# An antibody Fv against a thioredoxin-dependent peroxiredoxin

Target peroxiredoxin: MDLKIGDPAPDFSLQDETGKLRQLSKFKGKKVALYFYPKDNTRGCTSQACSFRDGYQQLQENGITVLGISYDSPESHRQFKEKHHLPFTLLSAEDKQVAKTYGAYGGLLWFLMPKRYTYLIDENGIVIEILKKVNVDRQAEEVLGVFKKNDSE

Starting Fv, heavy and light variable domains: VH: QVQLVQSGAEVRKPGASVTVSCKTSGYTFTEYNIVWVRQAPGQGLEWMGVITLKKGLTYFAQKFKGRVTLTRDTSTSTVFMELSSLRSDDTAIYYCARLLLKMDEDKFEGGLDFWGQGTLVTVSS VL: DIVMTQSPLSLPVTPGEAASISCRSSQSLLDSDGYNYLDWYLQKPGQSPQLLIYLASNRYTGVPHRFSGSGSGTEFTLKISRVEAEDVGVYYCMQSNGDLTFGQGTKVEIK

Folding the sequences together gives this model.
Amino acid sequence: MDLKIGDPAPDFSLQDETGKLRQLSKFKGKKVALYFYPKDNTRGCTSQACSFRDGYQQLQENGITVLGISYDSPESHRQFKEKHHLPFTLLSAEDKQVAKTYGAYGGLLWFLMPKRYTYLIDENGIVIEILKKVNVDRQAEEVLGVFKKNDSE
Amino acid sequence: QVQLVQSGAEVRKPGASVTVSCKTSGYTFTEYNIVWVRQAPGQGLEWMGVITLKKGLTYFAQKFKGRVTLTRDTSTSTVFMELSSLRSDDTAIYYCARLLLKMDEDKFEGGLDFWGQGTLVTVSS
Amino acid sequence: DIVMTQSPLSLPVTPGEAASISCRSSQSLLDSDGYNYLDWYLQKPGQSPQLLIYLASNRYTGVPHRFSGSGSGTEFTLKISRVEAEDVGVYYCMQSNGDLTFGQGTKVEIK
Repeated sequence: MDLKIGDPAPDFSLQDETGKLRQLSKFKGKKVALYFYPKDNTRGCTSQACSFRDGYQQLQENGITVLGISYDSPESHRQFKEKHHLPFTLLSAEDKQVAKTYGAYGGLLWFLMPKRYTYLIDENGIVIEILKKVNVDRQAEEVLGVFKKNDSE
Repeated sequence: QVQLVQSGAEVRKPGASVTVSCKTSGYTFTEYNIVWVRQAPGQGLEWMGVITLKKGLTYFAQKFKGRVTLTRDTSTSTVFMELSSLRSDDTAIYYCARLLLKMDEDKFEGGLDFWGQGTLVTVSS
Repeated sequence: DIVMTQSPLSLPVTPGEAASISCRSSQSLLDSDGYNYLDWYLQKPGQSPQLLIYLASNRYTGVPHRFSGSGSGTEFTLKISRVEAEDVGVYYCMQSNGDLTFGQGTKVEIK
């Protein structure tokens, strides 16, 4: 099933870095940048997470919540978050199902690690953009630009 | 220093099952994944499936789904491939291979970087 | 499944000459991340396959610089700039943009 712009974002419940279950639908009323990434502590995934960290205040001022998803465990996420001082939630999709539902999945490699896709979700839980070719050094700027353009409509 | 050593050749009749083992050494077993590939006589290479060694999750080529089972024993650093309901066209050399997966900002370092020596499985009536 | 087609299937060469092997895929191997998920392997006589090239153009550690890979999308090439006797064997391309599939192989042998 191909998720597309204008679709409701598929709901899920996943453990955050503390082991607490987080449900996507509980974020209605907020803009959400839901980003899939391959693996904690790799150079590209660190750069991407640090981009969101460095731009986090501006994202918050625009009502944007960041959620990161990988196949890593809650403990791996906790260590990654602490090491790089990440101020946002990291979610564990160890069974791969959320990546399959969103389309950040396919074939052997993507069974092993999710694709680096970012889904931008408005306050009503609707997907307004899908970023499949992301700039890991500037992702906060990319996300902010999309939401600002959408707001001007 | 990295080695994957497979069990010896097997002969089976159609309808039977076979298990091939793959013992690894020279690296941390749970930090990699093992892929199984076979090669029929005079033919090319055909992927069968993968097992993750940290959690034991499996993913199979559609052709073998339902007939292949992959397991691991972390205490012996060994992977096992079982193929059931054997047919004569399952005659092949079966390889285990380590899947190297590294990800960085600009490229995905990967591939089947170390292979076992192969195990001939012959299925004949 | 993505079908991989190699040509030629047999390639007799004289040592010191260049060799070129083509691989074509039934679907694009270029992912939205900008990378082509195509590897090259060499199976020397009586041996298991060994990795030469990953992501279409990157030499695996320890692979001689005479091996180079190029191409994008559905068309890929492995070149050997000066073939040596140790380069004989069957060369396979493999794609990993979907479930893994291999080309039929190209047998390189000394003329």

The site centred on a hydrophobic stretch of target loop, L108, L109, W110, F111, L112 and M113. Around it lay polar and charged target residues, including T42, R43, E94, K96 and R116. Residues are numbered sequentially along each chain, not by an antibody convention.

All structures and outcomes here were computed from models of the interface, not measured. Each variant was compared with its parent, the best design up to that point.

## Heavy L112F

With heavy L112F installed, the Fv was predicted to be an inferior binder. Neither leucine nor phenylalanine at this CDR-H3 position made lasting contact with the target, so the contacts did not explain the decline. The starting design remained the parent.

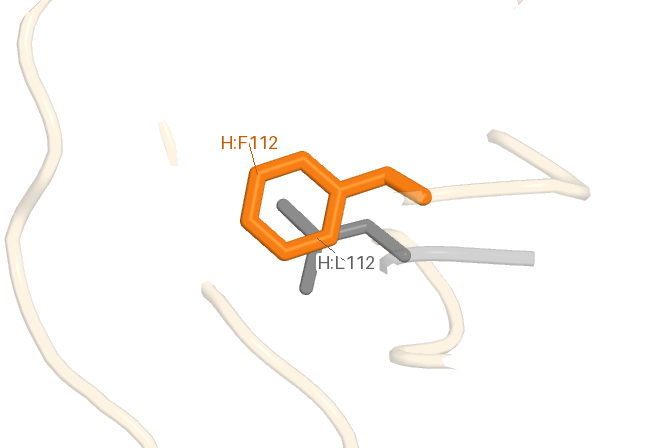
Heavy L112F, with the old side chain gray and the new one orange; target residues, blue in these close-ups, are too distant to appear here. Each close-up shows one of several predicted models, with close polar atoms joined by dashes; a bond that most other predictions lack is treated as absent in the text.

## Heavy L57E, heavy M103E and light S32T

After these mutations, the complex was expected to form more readily. In CDR-H2, heavy L57 had only grazed target E94, K96 and F111; glutamate formed a salt bridge with K96 and lay against F111. In CDR-H3, heavy M103 had rested on target P38 and T42; glutamate met P38 and M113 and paired with R116. In CDR-L1, light T32 kept serine's hydrogen bond to target Y117, while side-chain packing replaced a hydrogen bond to the K132 backbone.

Matching acids to the site's basic rim plausibly helped, although no mutation was tested alone. This variant became the parent.

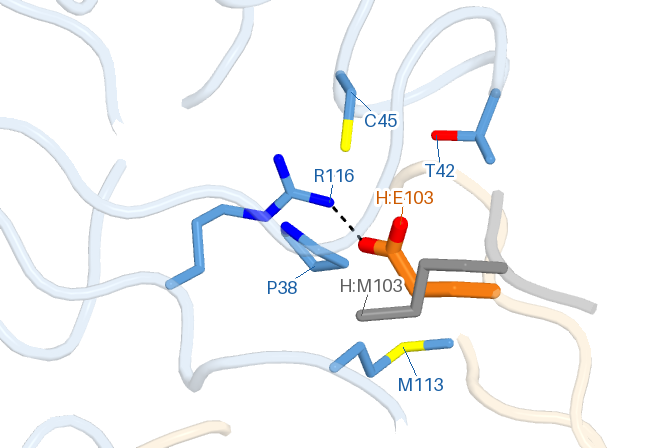
Heavy M103E beside target P38, T42, M113 and R116.

## Light L100G

Modelling indicated that light L100G weakened the interface. This CDR-L3 leucine had nestled against target L108, which glycine scarcely reached. Heavy-chain contacts also rearranged, with Y59 leaving target L108 and V50 and T52 meeting F111. In this parent, the gains apparently did not repay the lost hydrophobic cover, and the leucine was kept.

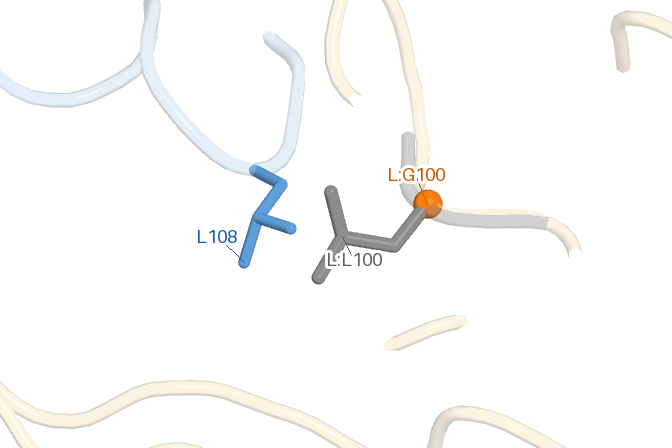
Light L100G near target L108, with the parent superimposed on the new pose.

## Heavy N33H, heavy K55R and light G98Q

Modelled with the target, this variant was seemingly a weaker binder. In CDR-H1, histidine at heavy 33 pressed on target L112, which asparagine had only brushed. In CDR-H2, arginine at heavy 55 preserved lysine's salt bridge with target E94 and added packing there. Light 98, in CDR-L3, stayed at the fringe of target G107 and L108. These contacts offered no clear reason for the setback, and the parent stood.

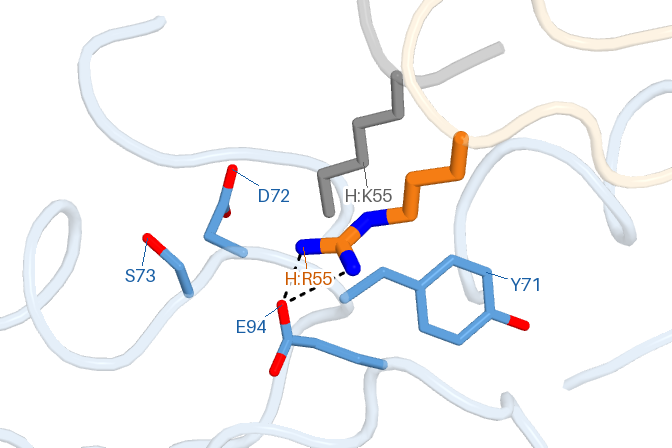
Heavy K55R among target Y71, D72, S73 and E94.

## Light D33W

In the presence of light D33W, predicted binding was diminished. The CDR-L1 aspartate had made only glancing contact with target W110, whereas tryptophan lay against R116 and V134. Light G98 gained a backbone hydrogen bond to target L108, but nearby light D31 lost its salt bridge with target K115. Replacing an acid with a bulky ring may have suited this basic edge poorly. The mutation was dropped.

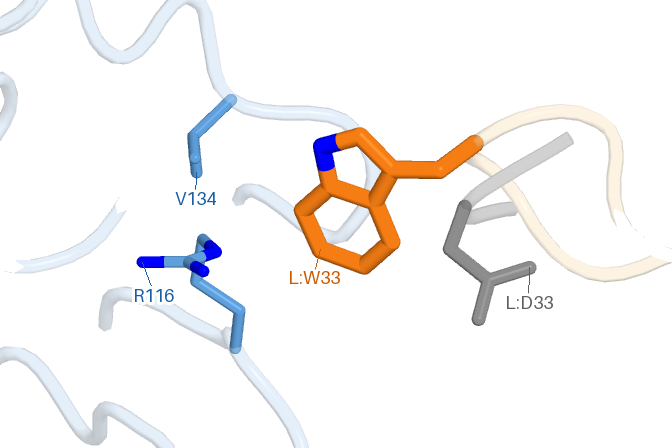
Light D33W against target R116 and V134, with the parent overlaid on the new pose.

## Heavy Y59L, heavy E103R and light S96G

With these mutations installed, the Fv was predicted to be a far inferior binder. Leucine at heavy 59, in CDR-H2, retained tyrosine's contacts with target L108 and F111. Arginine at heavy 103 gave up target P38, M113 and the R116 salt bridge, settling on W110. Glycine at light 96, in CDR-L3, lost most of serine's contact with target L109, and heavy framework W47 came away from target L108.

Charge reversal beside target R116 was a likely cost, but could not be separated from the thinner packing. The parent was retained.

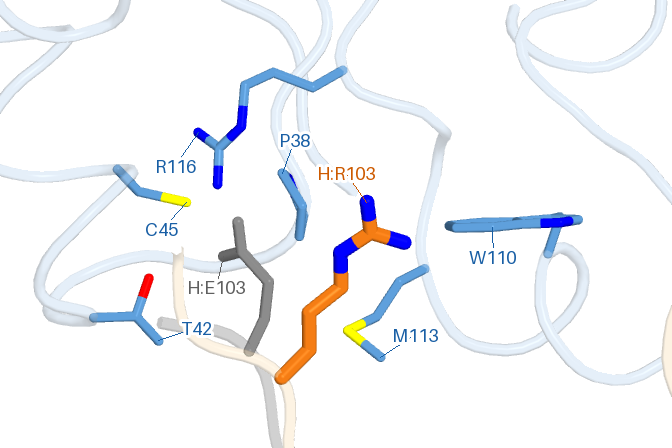
Heavy E103R with target P38, W110, M113 and R116.

## Heavy E57L, heavy T58S and heavy L101A

Following these mutations, the complex was expected to form much less readily. Restoring leucine at heavy 57 removed the salt bridge to target K96 and the contact with F111. Its neighbour, heavy 58, lost a marginal contact with F111. In CDR-H3, heavy L101 had spanned target L109, L112 and M113, none of which alanine held. The Fv shifted on the target, probably because ionic and hydrophobic anchors vanished together. None of the mutations was kept.

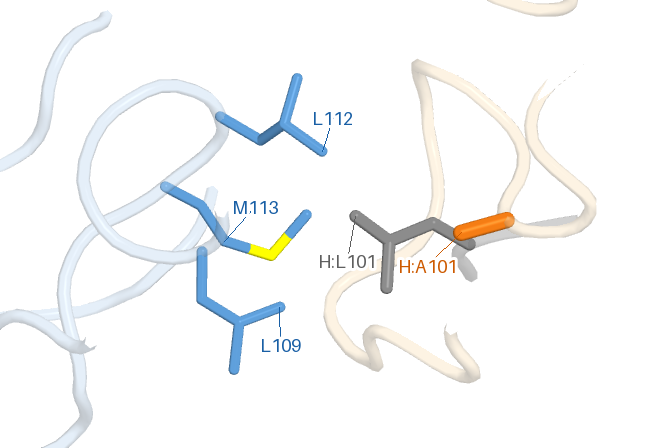
Heavy L101A facing target L109, L112 and M113.

## Heavy E57F, heavy D104N and light D99N

The model indicated that this combination greatly weakened the interface. Phenylalanine at heavy 57 still met target F111 but could not form a salt bridge with K96. Heavy 104, in CDR-H3, moved from skimming target G44 to skimming R43, and light 99, in CDR-L3, remained peripheral to target G107 and L108. Every mutation removed a negative charge, which suggested an electrostatic penalty at a site bordered by lysine and arginine. The parent was unchanged.

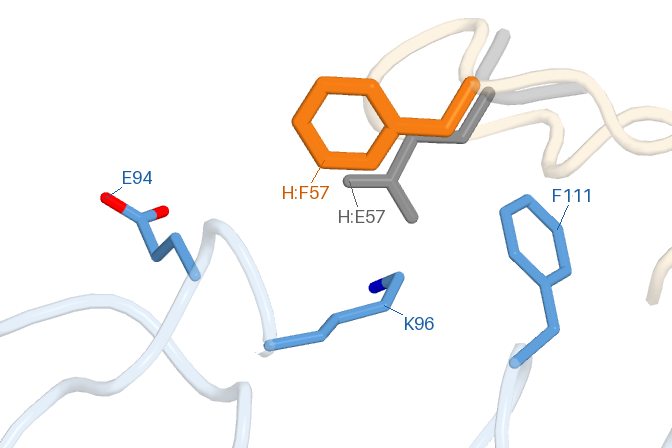
Heavy E57F near target E94, K96 and F111.

## Light T32V, light D99G and light L100M

This variant was, in the model, seemingly a much weaker binder, and no reliable arrangement of the complex emerged. Valine lacked the hydroxyl that light T32 had offered target Y117. In CDR-L3, glycine replaced a peripheral acid, and methionine replaced the leucine resting on target L108. With the new contacts uncertain, no cause could be assigned, and the variant was set aside.

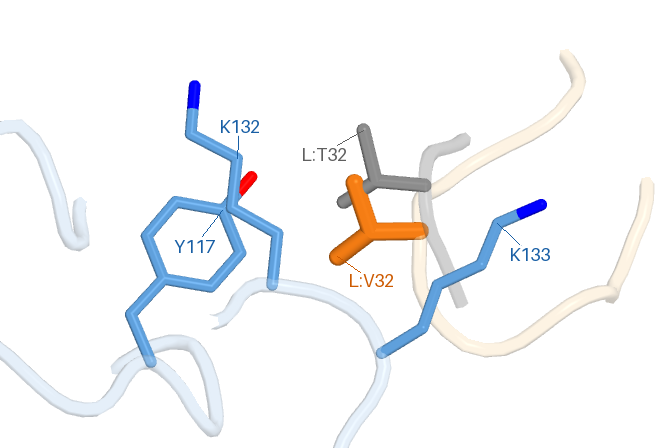
Light T32V near target Y117, K132 and K133, with the variant placed on the parent's pose.

## Heavy V35F, heavy E57W and heavy L101V

In the presence of these mutations, computed binding was sharply diminished, and the Fv could not be placed with confidence. Heavy V35, in CDR-H1 at the margin of target L108, became much bulkier. Heavy 57 lost the charge that had paired with target K96, and heavy 101 became shorter where it had covered target L109, L112 and M113. Any of these might have contributed. The parent was kept.

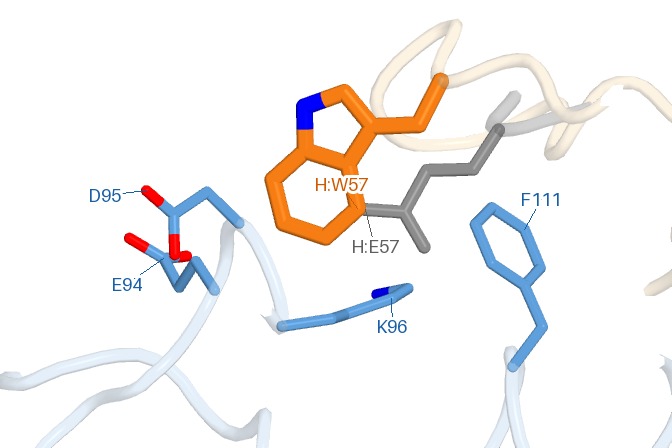
Heavy E57W with target E94, D95, K96 and F111.

## Heavy T58N

With heavy T58N installed, the Fv was predicted to be a roughly equivalent binder. Both residues at this CDR-H2 position merely brushed target F111. Elsewhere, gains and losses appeared to cancel: heavy D106 gained a hydrogen bond to target T42, for example, while heavy L101 left target L112. The mutation was not carried forward.

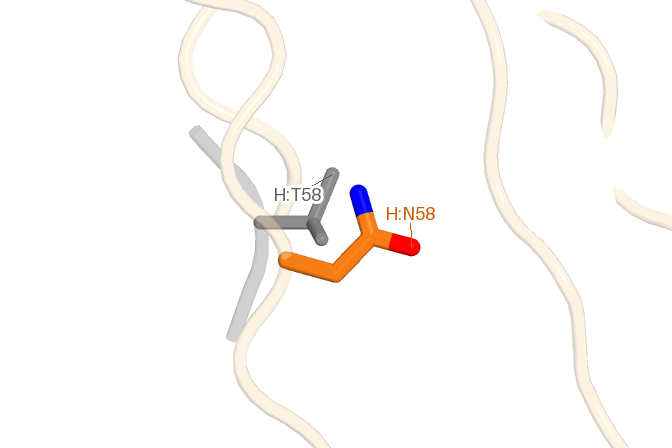
Heavy T58N, with no target residue near enough to be shown.

## Heavy K55S

After heavy K55S, the complex was expected to form less readily. Lysine had reached from CDR-H2 to form a salt bridge with target E94; the short, neutral serine made no persistent contact. That bridge probably mattered in this pose, although the earlier arginine variant had kept it and still fared worse. Lysine stayed.

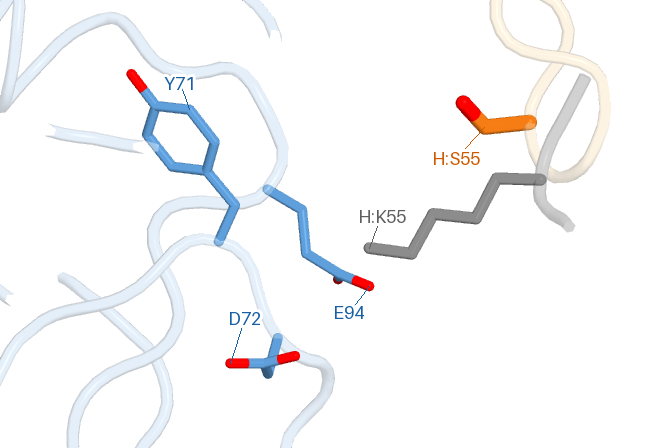
Heavy K55S near target Y71, D72 and E94.

## Heavy N33P, heavy G110L and light L100G

According to the model, these mutations strengthened the interface. Proline at heavy 33 settled against target L112, which asparagine had hardly reached. In CDR-H3, heavy G110 had made no stable contact, whereas leucine met target L109. Glycine at light 100 again relinquished most contact with target L108. The Fv shifted, bringing heavy V50 and T52 onto target F111 and heavy Y59 from L108 to Y105.

Because light L100G had been unfavourable alone, the gain probably depended on the new nonpolar heavy-chain residues or the altered pose. All were carried into the new parent.

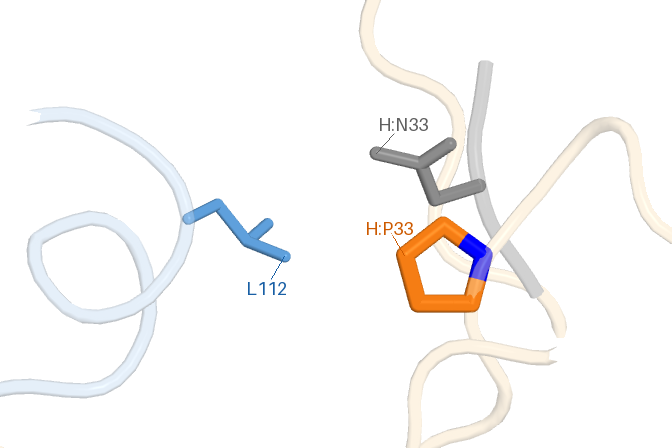
Heavy N33P against target L112.

## Heavy D104E

The heavy D104E variant, modelled in complex, was seemingly a weaker binder. Aspartate and glutamate both sat loosely beside target N41, T42 and R43. The longer side chain gained nothing, but the contacts did not account for the loss. Aspartate was retained.

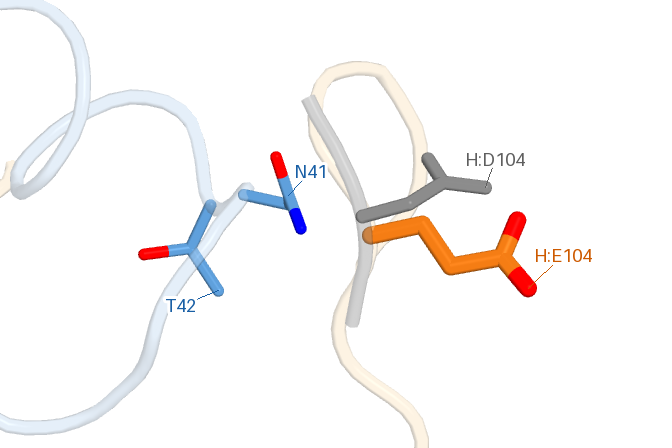
Heavy D104E beside target N41 and T42.

## Heavy L112F

In the presence of heavy L112F, predicted binding was enhanced. The parent's leucine had no sustained target contact, but phenylalanine now reached target L108. The same mutation had been unfavourable in the starting design, where it made no such contact. The shifted pose, or room left by light L100G, may have given the ring access. It was carried forward.

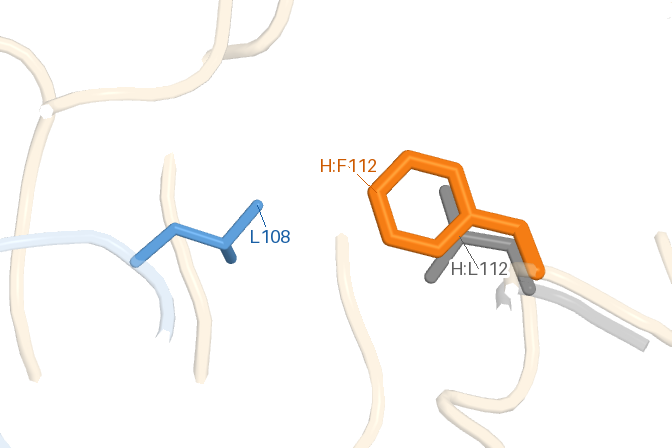
Heavy L112F against target L108.

## The resulting design

The best design overall combined heavy N33P, L57E, M103E, G110L and L112F with light S32T and L100G. It was predicted to bind far better than the starting Fv, and its interface was modelled with confidence.

Final Fv: VH: QVQLVQSGAEVRKPGASVTVSCKTSGYTFTEYPIVWVRQAPGQGLEWMGVITLKKGETYFAQKFKGRVTLTRDTSTSTVFMELSSLRSDDTAIYYCARLLLKEDEDKFELGFDFWGQGTLVTVSS VL: DIVMTQSPLSLPVTPGEAASISCRSSQSLLDTDGYNYLDWYLQKPGQSPQLLIYLASNRYTGVPHRFSGSGSGTEFTLKISRVEAEDVGVYYCMQSNGDGTFGQGTKVEIK

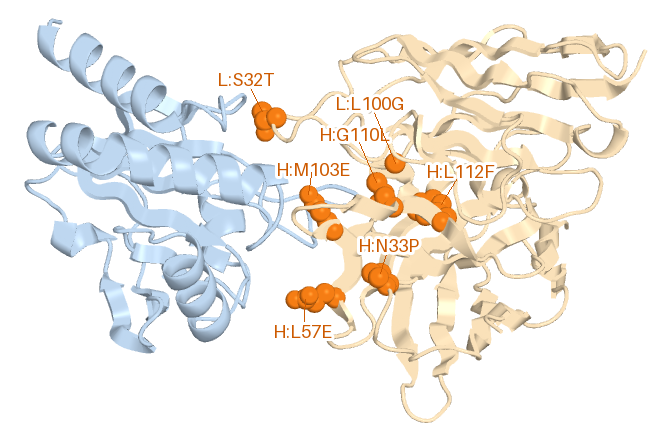
The final complex, with the target pale blue, the Fv pale orange and side chains that differ from the start as orange spheres.

## What the target asked of a binder

The predictions favoured nonpolar and aromatic cover for the target's hydrophobic loop. Heavy W47, V50 and F112 surrounded target L108; heavy L99 and L110, with light Y37 and S96, met L109. Heavy V50, T52 and Y59 covered target F111, and the compact heavy P33 met target L112. Light N97 and G98 added backbone hydrogen bonds to the loop.

At the rim, they favoured acids and hydroxyls. Heavy E57 paired with target K96, heavy E105 with target K83, and light T32 hydrogen-bonded to target R116. The earlier salt bridges of heavy K55 and E103 were absent from the final model, so their value may have depended on the pose.

The predictions disfavoured variants that removed rim acids, reversed the charge at heavy 103, shortened heavy K55 or L101, or put tryptophan at light 33, though several of these changes were tested only in combination. They also argued against removing hydrophobic cover without replacing it: light G100 and heavy F112 appeared in improved designs only once other nonpolar side chains had reached the loop.